The starting design was a 120-residue nanobody directed against pantetheine-phosphate adenylyltransferase from Actinomycetaceae, an enzyme of coenzyme A biosynthesis.

Target sequence: MVTALFPGSFDPVTNGHLDLITRAAQIFDHVVVAVGFNMAKPGWMSVAQRVELLRRTVEDQLELDNVSVGQFEGLTTDYAEHVGATVIIKGSRSSADWEWEYTQAAVNRKLSGIDTLILPADSQWATLSSSIVRELARYGAPLEGLVPPLVAAAIDGRHSELSQQSNASTLDLEEAKDREDGAGKQRPVS

Starting nanobody: QVQLQESGGGLVQPGGSLRLSCAASGSISDFDFMGWYRQAPGKQREQVATILSSGKTVYADSVKGRFTISRDNAKNTVYLQMNSLKPEDTAVYYCNAKDYDDAFDSTNSWGQGTQVTVSS

Modelled complex:
Amino acid sequence: MVTALFPGSFDPVTNGHLDLITRAAQIFDHVVVAVGFNMAKPGWMSVAQRVELLRRTVEDQLELDNVSVGQFEGLTTDYAEHVGATVIIKGSRSSADWEWEYTQAAVNRKLSGIDTLILPADSQWATLSSSIVRELARYGAPLEGLVPPLVAAAIDGRHSELSQQSNASTLDLEEAKDREDGAGKQRPVS
Amino acid sequence: QVQLQESGGGLVQPGGSLRLSCAASGSISDFDFMGWYRQAPGKQREQVATILSSGKTVYADSVKGRFTISRDNAKNTVYLQMNSLKPEDTAVYYCNAKDYDDAFDSTNSWGQGTQVTVSS
């Protein structure tokens, strides 16, 4: 039985990550997808939310029964040993990603005996990143085809909450504008 | 993208000391991990010392007790104090900064390296 560890921030998880998770689940007996975090540097989404979205996506969307979701702080190799993983999975979209991942794989093997399998991303995901998703979400841009539907819904709900706060302020501005020229808007609330 | 610049390498006698510095062009508090790696000719690059954003440190067994990693967030600089140097420590030393991500969400930054030579 071979257990693989797929670590990342997953802030949020993207369809590029799902492609790699699905491919890994076809190769290994078990895959642990693990949210790595730093308590001193909070992410965009909470660790709990990232873990929950991953679990639901794996179970409901991908219907994978050999994938579990975890979380960790500290070294990836320490967590790999903790969960009984004998291999680490990483993705690569570019030659720059490859150079980094190759170096880390060699170091991790020397320190822990744990090998890394580096999977090339499909070309359709070569420009996709969580950073791009966060930027698009900040401006309310469409996310269809970039992230799992559950993730898109969570981001839309987050955006709607911010918009409702802004709409309360915009409504105040709309009322002021109405008095001046027959229309007003509430002031945006951050 | 953060640029990293190492300094402080050189030639030293066995038993000597050197202090390596890694100056970042941006805030080092933005990274989950910072550290030092080394590569001797014909060998694979190996981890030497890592400092997490929490302040936790991890050392390779070969340098534990002799090397100390530290950081100064105000100066955006990470240091490696190397004491009791041995010929086996001869290598190019690289500074590195990274977060937890994979290819889909991270920038991994490497310096260009600084040569440390320990010779009798």

All structures and binding effects here came from computation, not experiment. Residues are numbered sequentially along each chain, without an antibody numbering scheme.

The nanobody sat mainly on its CDR3 loop. Its Tyr100 lay against the target's Gly8, Gly36, Phe37 and Phe72, and its Phe104 occupied a pocket around Gly16, His17 and Leu20. Binder Lys98, Asn108 and Trp110 gathered around target Trp100, while CDR1 and CDR2 reached the target's Asn38, Lys41, Gly74 and Leu75. This design was the first parent sequence, the best so far against which a trial was judged.

## Trial 1: Ala103 and Phe104

Ala103 to Ser was paired with Phe104 to Leu. The alanine had rested on target residues Gly91 to Arg93, and the phenylalanine's pocket had included Arg93, Ala121 and Trp125.

Bottom line on the pair: predicted binding essentially unaffected, so the parent sequence stayed. In a shifted pose, Ser103 hydrogen-bonded to the target's Gly91 backbone, while Leu104 kept much of the pocket but lost Ala121 and Trp125. Gains and losses may have cancelled.

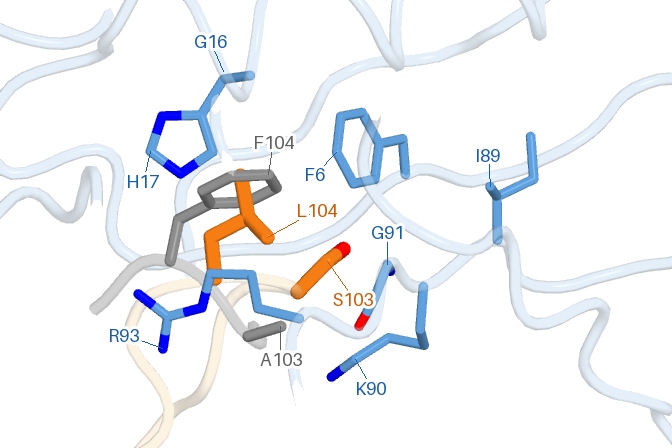
Ala103 to Ser and Phe104 to Leu near target His17, Gly91 and Arg93, with old side chains gray, new ones orange and target residues blue. Throughout, dashed lines are the polar contacts of just the one model drawn; the description keeps to bonds found in a majority of the models.

## Trial 2: Asp102

Asp102 to Glu lengthened an acidic side chain that had hydrogen-bonded to target His17.

I'd call this substitution neutral for predicted binding, and it was not kept. The pose moved and Glu102 found no stable partner, suggesting that the bond to His17 was dispensable.

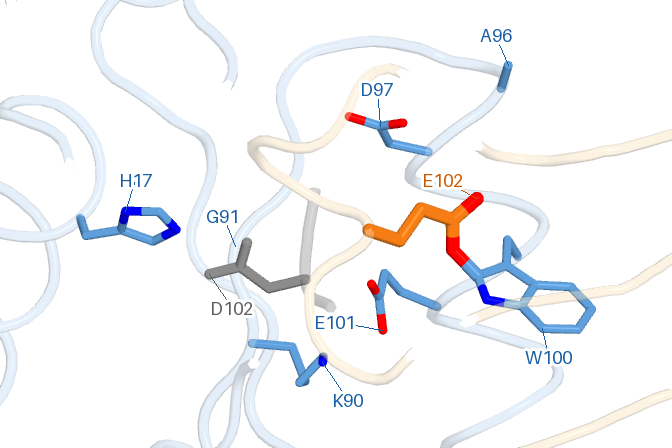
Asp102 to Glu, with target His17, Lys90 and Glu101.

## Trial 3: Lys98

Lys98 to Arg altered a CDR3 residue that had leaned on target Trp100.

This substitution was expected to raise affinity greatly, and the variant became the parent sequence. Arg98 retained the Trp100 contact and added a hydrogen bond to target Gln104. As the pose adjusted, binder Asp101 also engaged Trp100. Arginine's flat guanidinium group can lie against a ring while donating hydrogen bonds, which probably suited this helix better than lysine's amine.

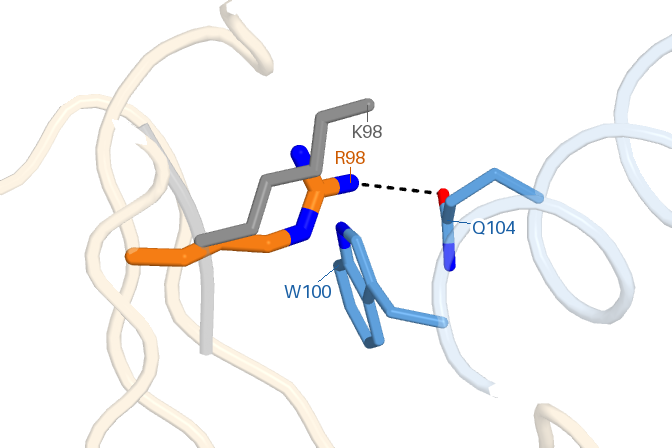
Lys98 to Arg beside target Trp100 and Gln104.

## Trial 4: Ser27 and Val58

Ser27 to Asn came with Val58 to Ser. Ser27, in CDR1, had made no lasting target contact, whereas Val58, in CDR2, had nestled against target Leu75 and Leu111.

Bottom line on these substitutions: poorer predicted binding, and both were dropped. Asn27 remained out of contact, and Ser58 only grazed Leu75. Losing a nonpolar contact with the leucines was the likelier cause, though neither substitution was tested alone.

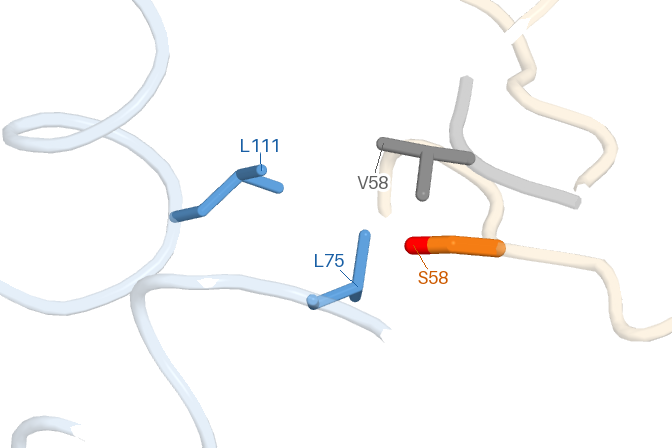
Val58 to Ser next to target Leu75 and Leu111.

## Trial 5: Ala103

Ala103 to Gly removed the methyl group from a residue that had touched target Gly91 and bonded through its backbone to Arg93.

I'd call the substitution neutral in the model, so the parent sequence stood. Gly103 merely brushed the target, but neighbouring binder Asp102 gained contacts with target Phe6 and Gly91. The loop apparently could compensate for the missing methyl.

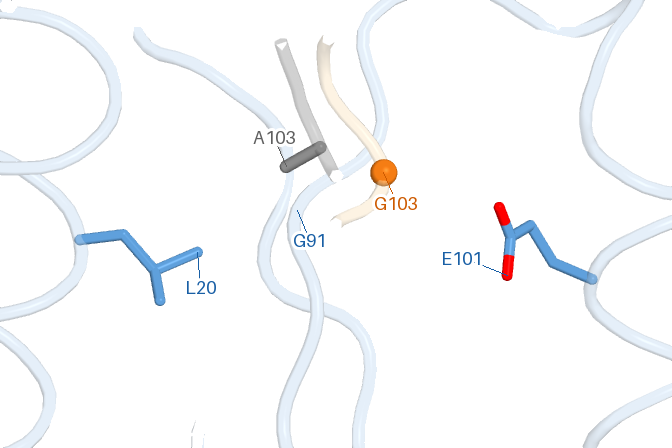
Ala103 to Gly among target Leu20, Gly91 and Glu101.

## Trial 6: Phe104

Phe104 to Trp enlarged the ring that had sat among target Gly16, His17, Leu20, Arg93, Ala121 and Trp125.

The substitution was expected to raise affinity, and it joined Arg98 in the parent sequence. Trp104 kept the core of the pocket and added target Gly91 and a backbone hydrogen bond to Arg93, although it no longer reached Ala121, Trp125 or Ser130. The broader indole may have fitted more snugly, but the contacts alone did not clearly explain the gain.

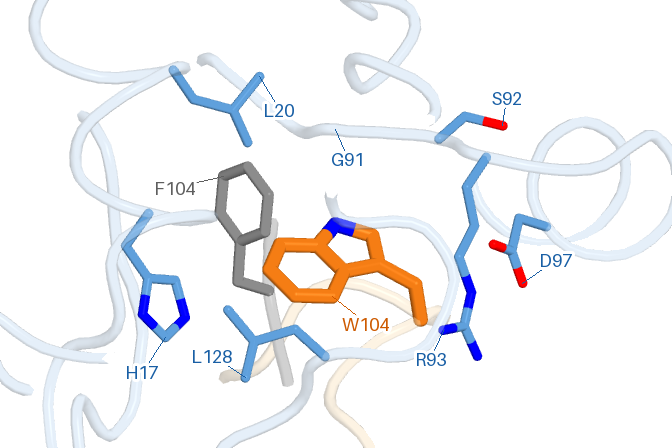
Phe104 to Trp near target His17, Leu20, Gly91 and Arg93, with the old binder overlaid on the new pose.

## Trial 7: Asp30 and Asp99

Asp30 to Leu and Asp99 to Leu replaced acidic residues in CDR1 and CDR3, each in only slight contact with target Lys41.

Bottom line on the double substitution: much poorer predicted binding, and it was discarded. No reliable complex emerged. The aspartates may have complemented the lysine's charge or helped shape their loops, but their separate roles could not be resolved.

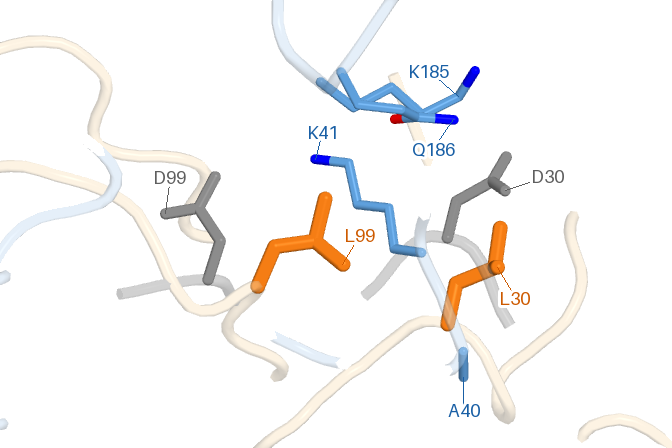
Asp30 to Leu and Asp99 to Leu near target Ala40 and Lys41.

## Trial 8: Phe33

Phe33 to Ile changed a CDR1 residue that had only skimmed target Gly74 and Leu75.

I'd call it a heavy loser for predicted binding, and Phe33 stayed. The variant could not be placed on the target with confidence. Such light contacts did not account for the loss; perhaps the ring supported the nanobody's own loops.

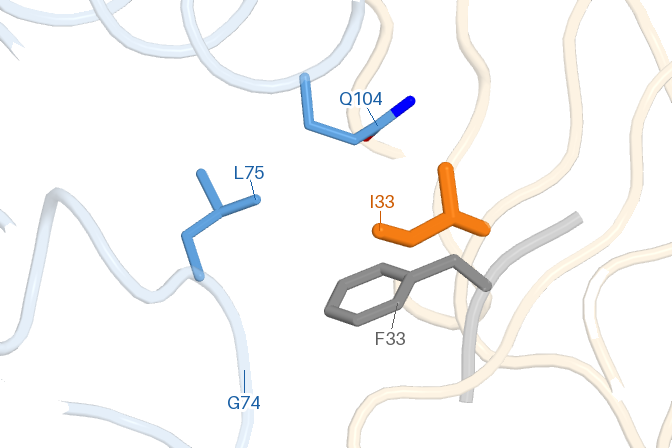
Phe33 to Ile, with target Gly74, Leu75 and Gln104.

## Trial 9: Tyr100 and Asp102

Tyr100 to Met was combined with Asp102 to Pro. The tyrosine had fitted against target Gly8, Gly36, Phe37 and Phe72 and hydrogen-bonded to the Gly74 backbone. The aspartate, near the like charge of target Glu101, had formed a salt bridge with Lys90 and bonded to the Gly91 backbone.

Together they were expected to lower affinity sharply, and neither was retained. The binding pose became uncertain. Methionine lacks tyrosine's ring and hydroxyl, and proline constrains the backbone, so either could have disrupted CDR3.

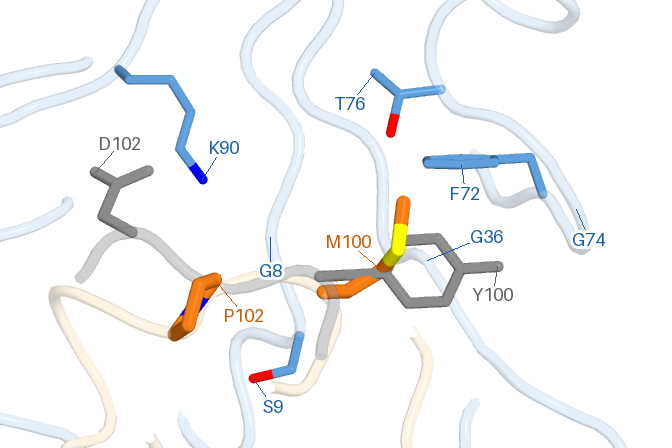
Tyr100 to Met and Asp102 to Pro, with target Gly36, Phe72, Gly74 and Lys90.

## Trial 10: Val58 and Asn96

Val58 to Phe accompanied Asn96 to Ile. Val58 had touched target Leu75 and Leu111, and Asn96, at the base of CDR3, had touched target Trp100.

Bottom line on this combination: far poorer predicted binding, leaving the parent sequence unchanged. There was no trustworthy pose to inspect. Phenylalanine may have crowded the leucines, or isoleucine may have disturbed the loop's base.

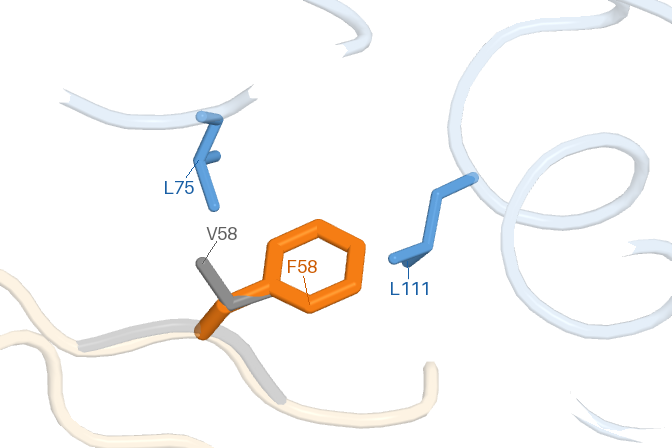
Val58 to Phe beside target Leu75 and Leu111, with the variant overlaid on the parent's pose.

## Trial 11: Asn108

Asn108 to Pro altered a residue late in CDR3 that had rested on target Trp100.

I'd call this one a loser for modelled binding, and it was set aside. Pro108 still touched Trp100, but the nanobody shifted, forming some contacts while losing the links from its Asp32 to target Lys41 and its Tyr37 to target Gln104. Proline's rigid backbone plausibly forced a less favorable placement.

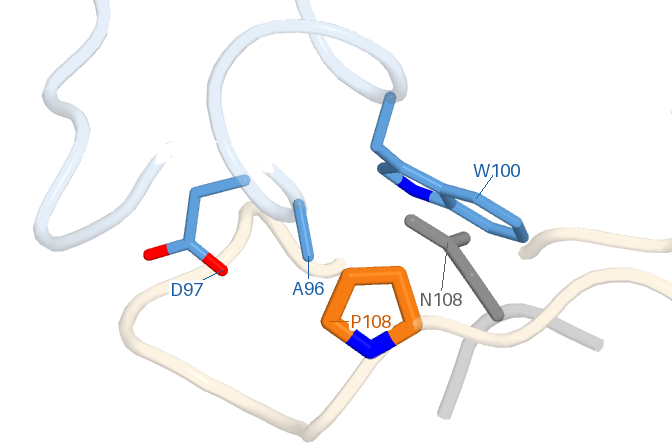
Asn108 to Pro near target Asp97 and Trp100, with the old binder overlaid on the new pose.

## Trial 12: Asp32 and Thr107

Asp32 to Glu was made together with Thr107 to Asp. Asp32, in CDR1, had hydrogen-bonded to target Asn38 and formed a salt bridge with Lys41. Thr107, in CDR3, had lacked a consistent target partner.

The pair was expected to raise affinity, and both entered the parent sequence. In a new pose, Glu32 lay against target Leu75 and hydrogen-bonded to Thr76, while Asp107 formed a salt bridge with target Arg93. Binder Arg45 also paired with target Glu99. Longer reach and a complementary charge could both have helped, and neither substitution could be credited alone.

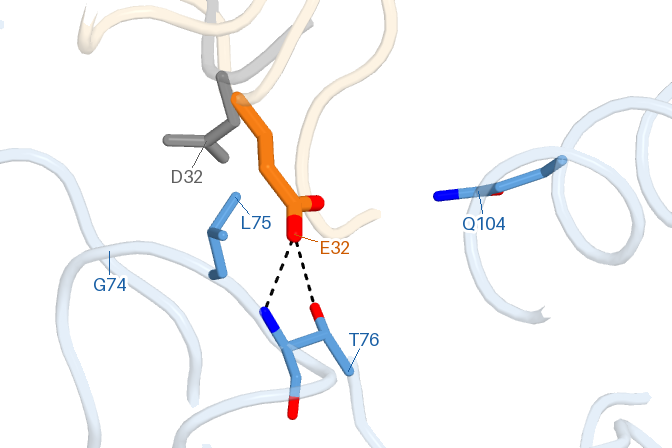
Asp32 to Glu near target Leu75 and Thr76, with the old binder overlaid on the new pose.

## Trial 13: Asn96

Asn96 to Trp placed a large ring where the asparagine had touched target Trp100.

Bottom line on the substitution: much poorer predicted binding, so Asn96 remained. Trp96 reached target Thr103 and Gln104 as well as Trp100. However, binder Arg98 lost its hydrogen bond to the Trp100 backbone and came near the like charge of target Lys90, despite gaining a salt bridge with Glu101. The added bulk seemed to displace a valuable neighbour.

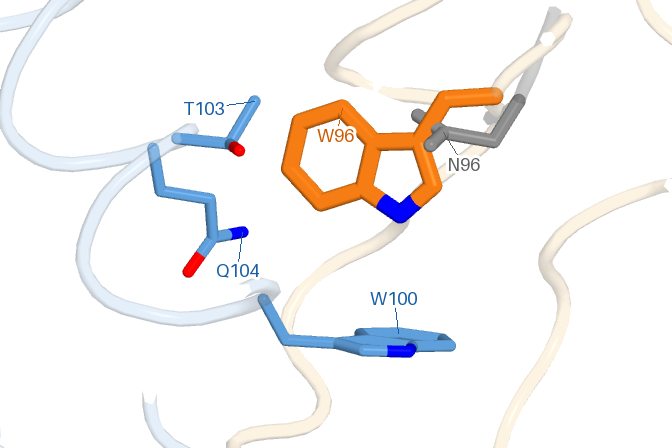
Asn96 to Trp against target Trp100, Thr103 and Gln104.

## Trial 14: Trp104

Trp104 to Ile shrank the pocket residue. In the current pose, the tryptophan had spanned target Gly16, His17, Leu20, Gly91, Arg93, Ala121, Trp125 and Leu128, with hydrogen bonds to Trp125 and Ser130.

I'd call it a major loser for predicted binding, and it was rejected. Ile104 touched only His17. Since leucine had been tolerated in an earlier pairing, isoleucine's branching near the backbone may have mattered alongside its smaller size.

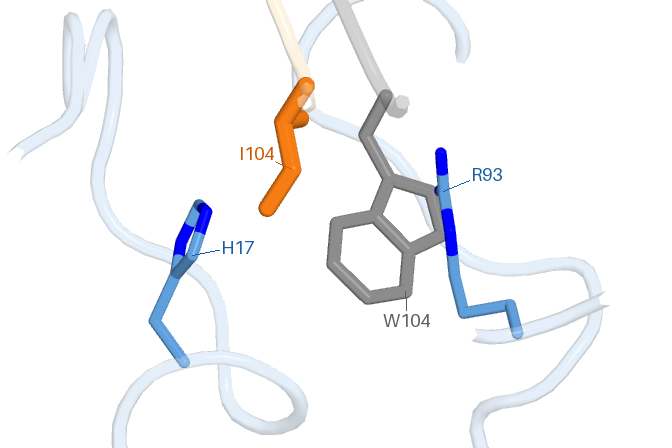
Trp104 to Ile near target His17 and Arg93, with the old binder overlaid on the new pose.

## Trial 15: Arg98 and Trp104

Arg98 to Tyr was paired with Trp104 to Phe. Arg98 had lain against target Trp100 and Gln104, hydrogen-bonding to Thr103 and the Trp100 backbone, while Trp104 had filled the pocket from His17 to Leu128.

These substitutions were expected to lower affinity severely, and the parent sequence was retained. The pose shifted, Tyr98 touched only Gln104, and Phe104 lost Trp125, Leu128 and Ser130. Each removed a residue that had helped when introduced alone, so both probably contributed.

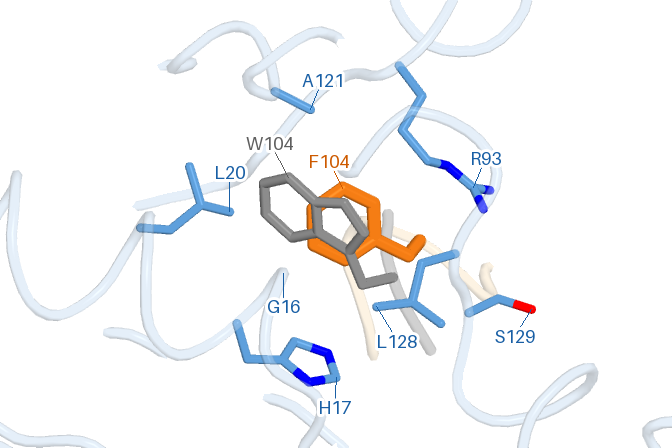
Trp104 to Phe among target His17, Leu20, Arg93 and Leu128.

## Trial 16: Tyr100

Tyr100 to Lys replaced the ring that had lain on target Gly36, Phe37 and Phe72 and hydrogen-bonded to the Gly74 backbone.

Bottom line on this substitution: poorer predicted binding, and it was not adopted. Lys100 stretched along the same surface to Glu73 and Gly74, but made neither that hydrogen bond nor a salt bridge. A flexible, charged chain was probably a poor match for this largely nonpolar patch.

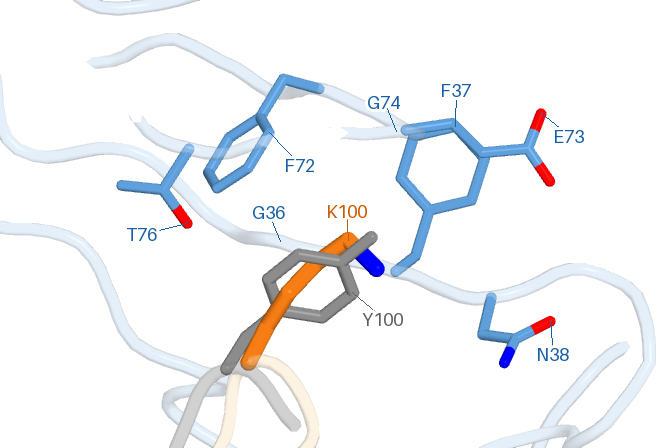
Tyr100 to Lys alongside target Phe37, Phe72, Glu73 and Gly74.

## The best design and what the target favored

The best design came from trial 12 and carried Asp32 to Glu, Lys98 to Arg, Phe104 to Trp and Thr107 to Asp. It had a confidently modelled interface and was predicted to bind far better than the start.

Final nanobody: QVQLQESGGGLVQPGGSLRLSCAASGSISDFEFMGWYRQAPGKQREQVATILSSGKTVYADSVKGRFTISRDNAKNTVYLQMNSLKPEDTAVYYCNARDYDDAWDSDNSWGQGTQVTVSS

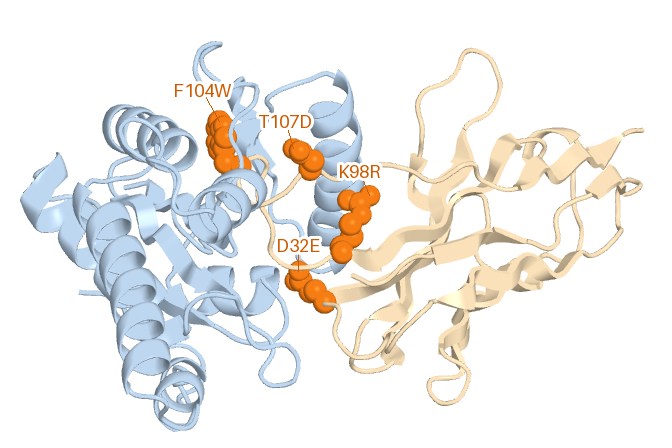
The final complex, with the target pale blue, the binder pale orange and side chains that differ from the start as orange spheres.

The predictions favored an interface carried by CDR3: tryptophan at binder position 104 for the target's His17 and Leu20 pocket, arginine at 98 for the helix bearing Trp100, and tyrosine at 100 for the Phe37 and Phe72 patch. Around these, they favored Glu32 and Asp107 as a pair, facing target Thr76 and Arg93, and retaining binder Phe33. A compact nonpolar residue at 58 and acids at 30 and 99 also looked worth keeping, though that evidence came from paired substitutions.

Binder positions 102 and 103 tolerated conservative changes without predicted benefit. The predictions argued against bulk at 96, proline at 108, lysine at 100 and isoleucine at 33 or 104. Touching more of the target was not enough when it came at the cost of well-placed hydrogen bonds.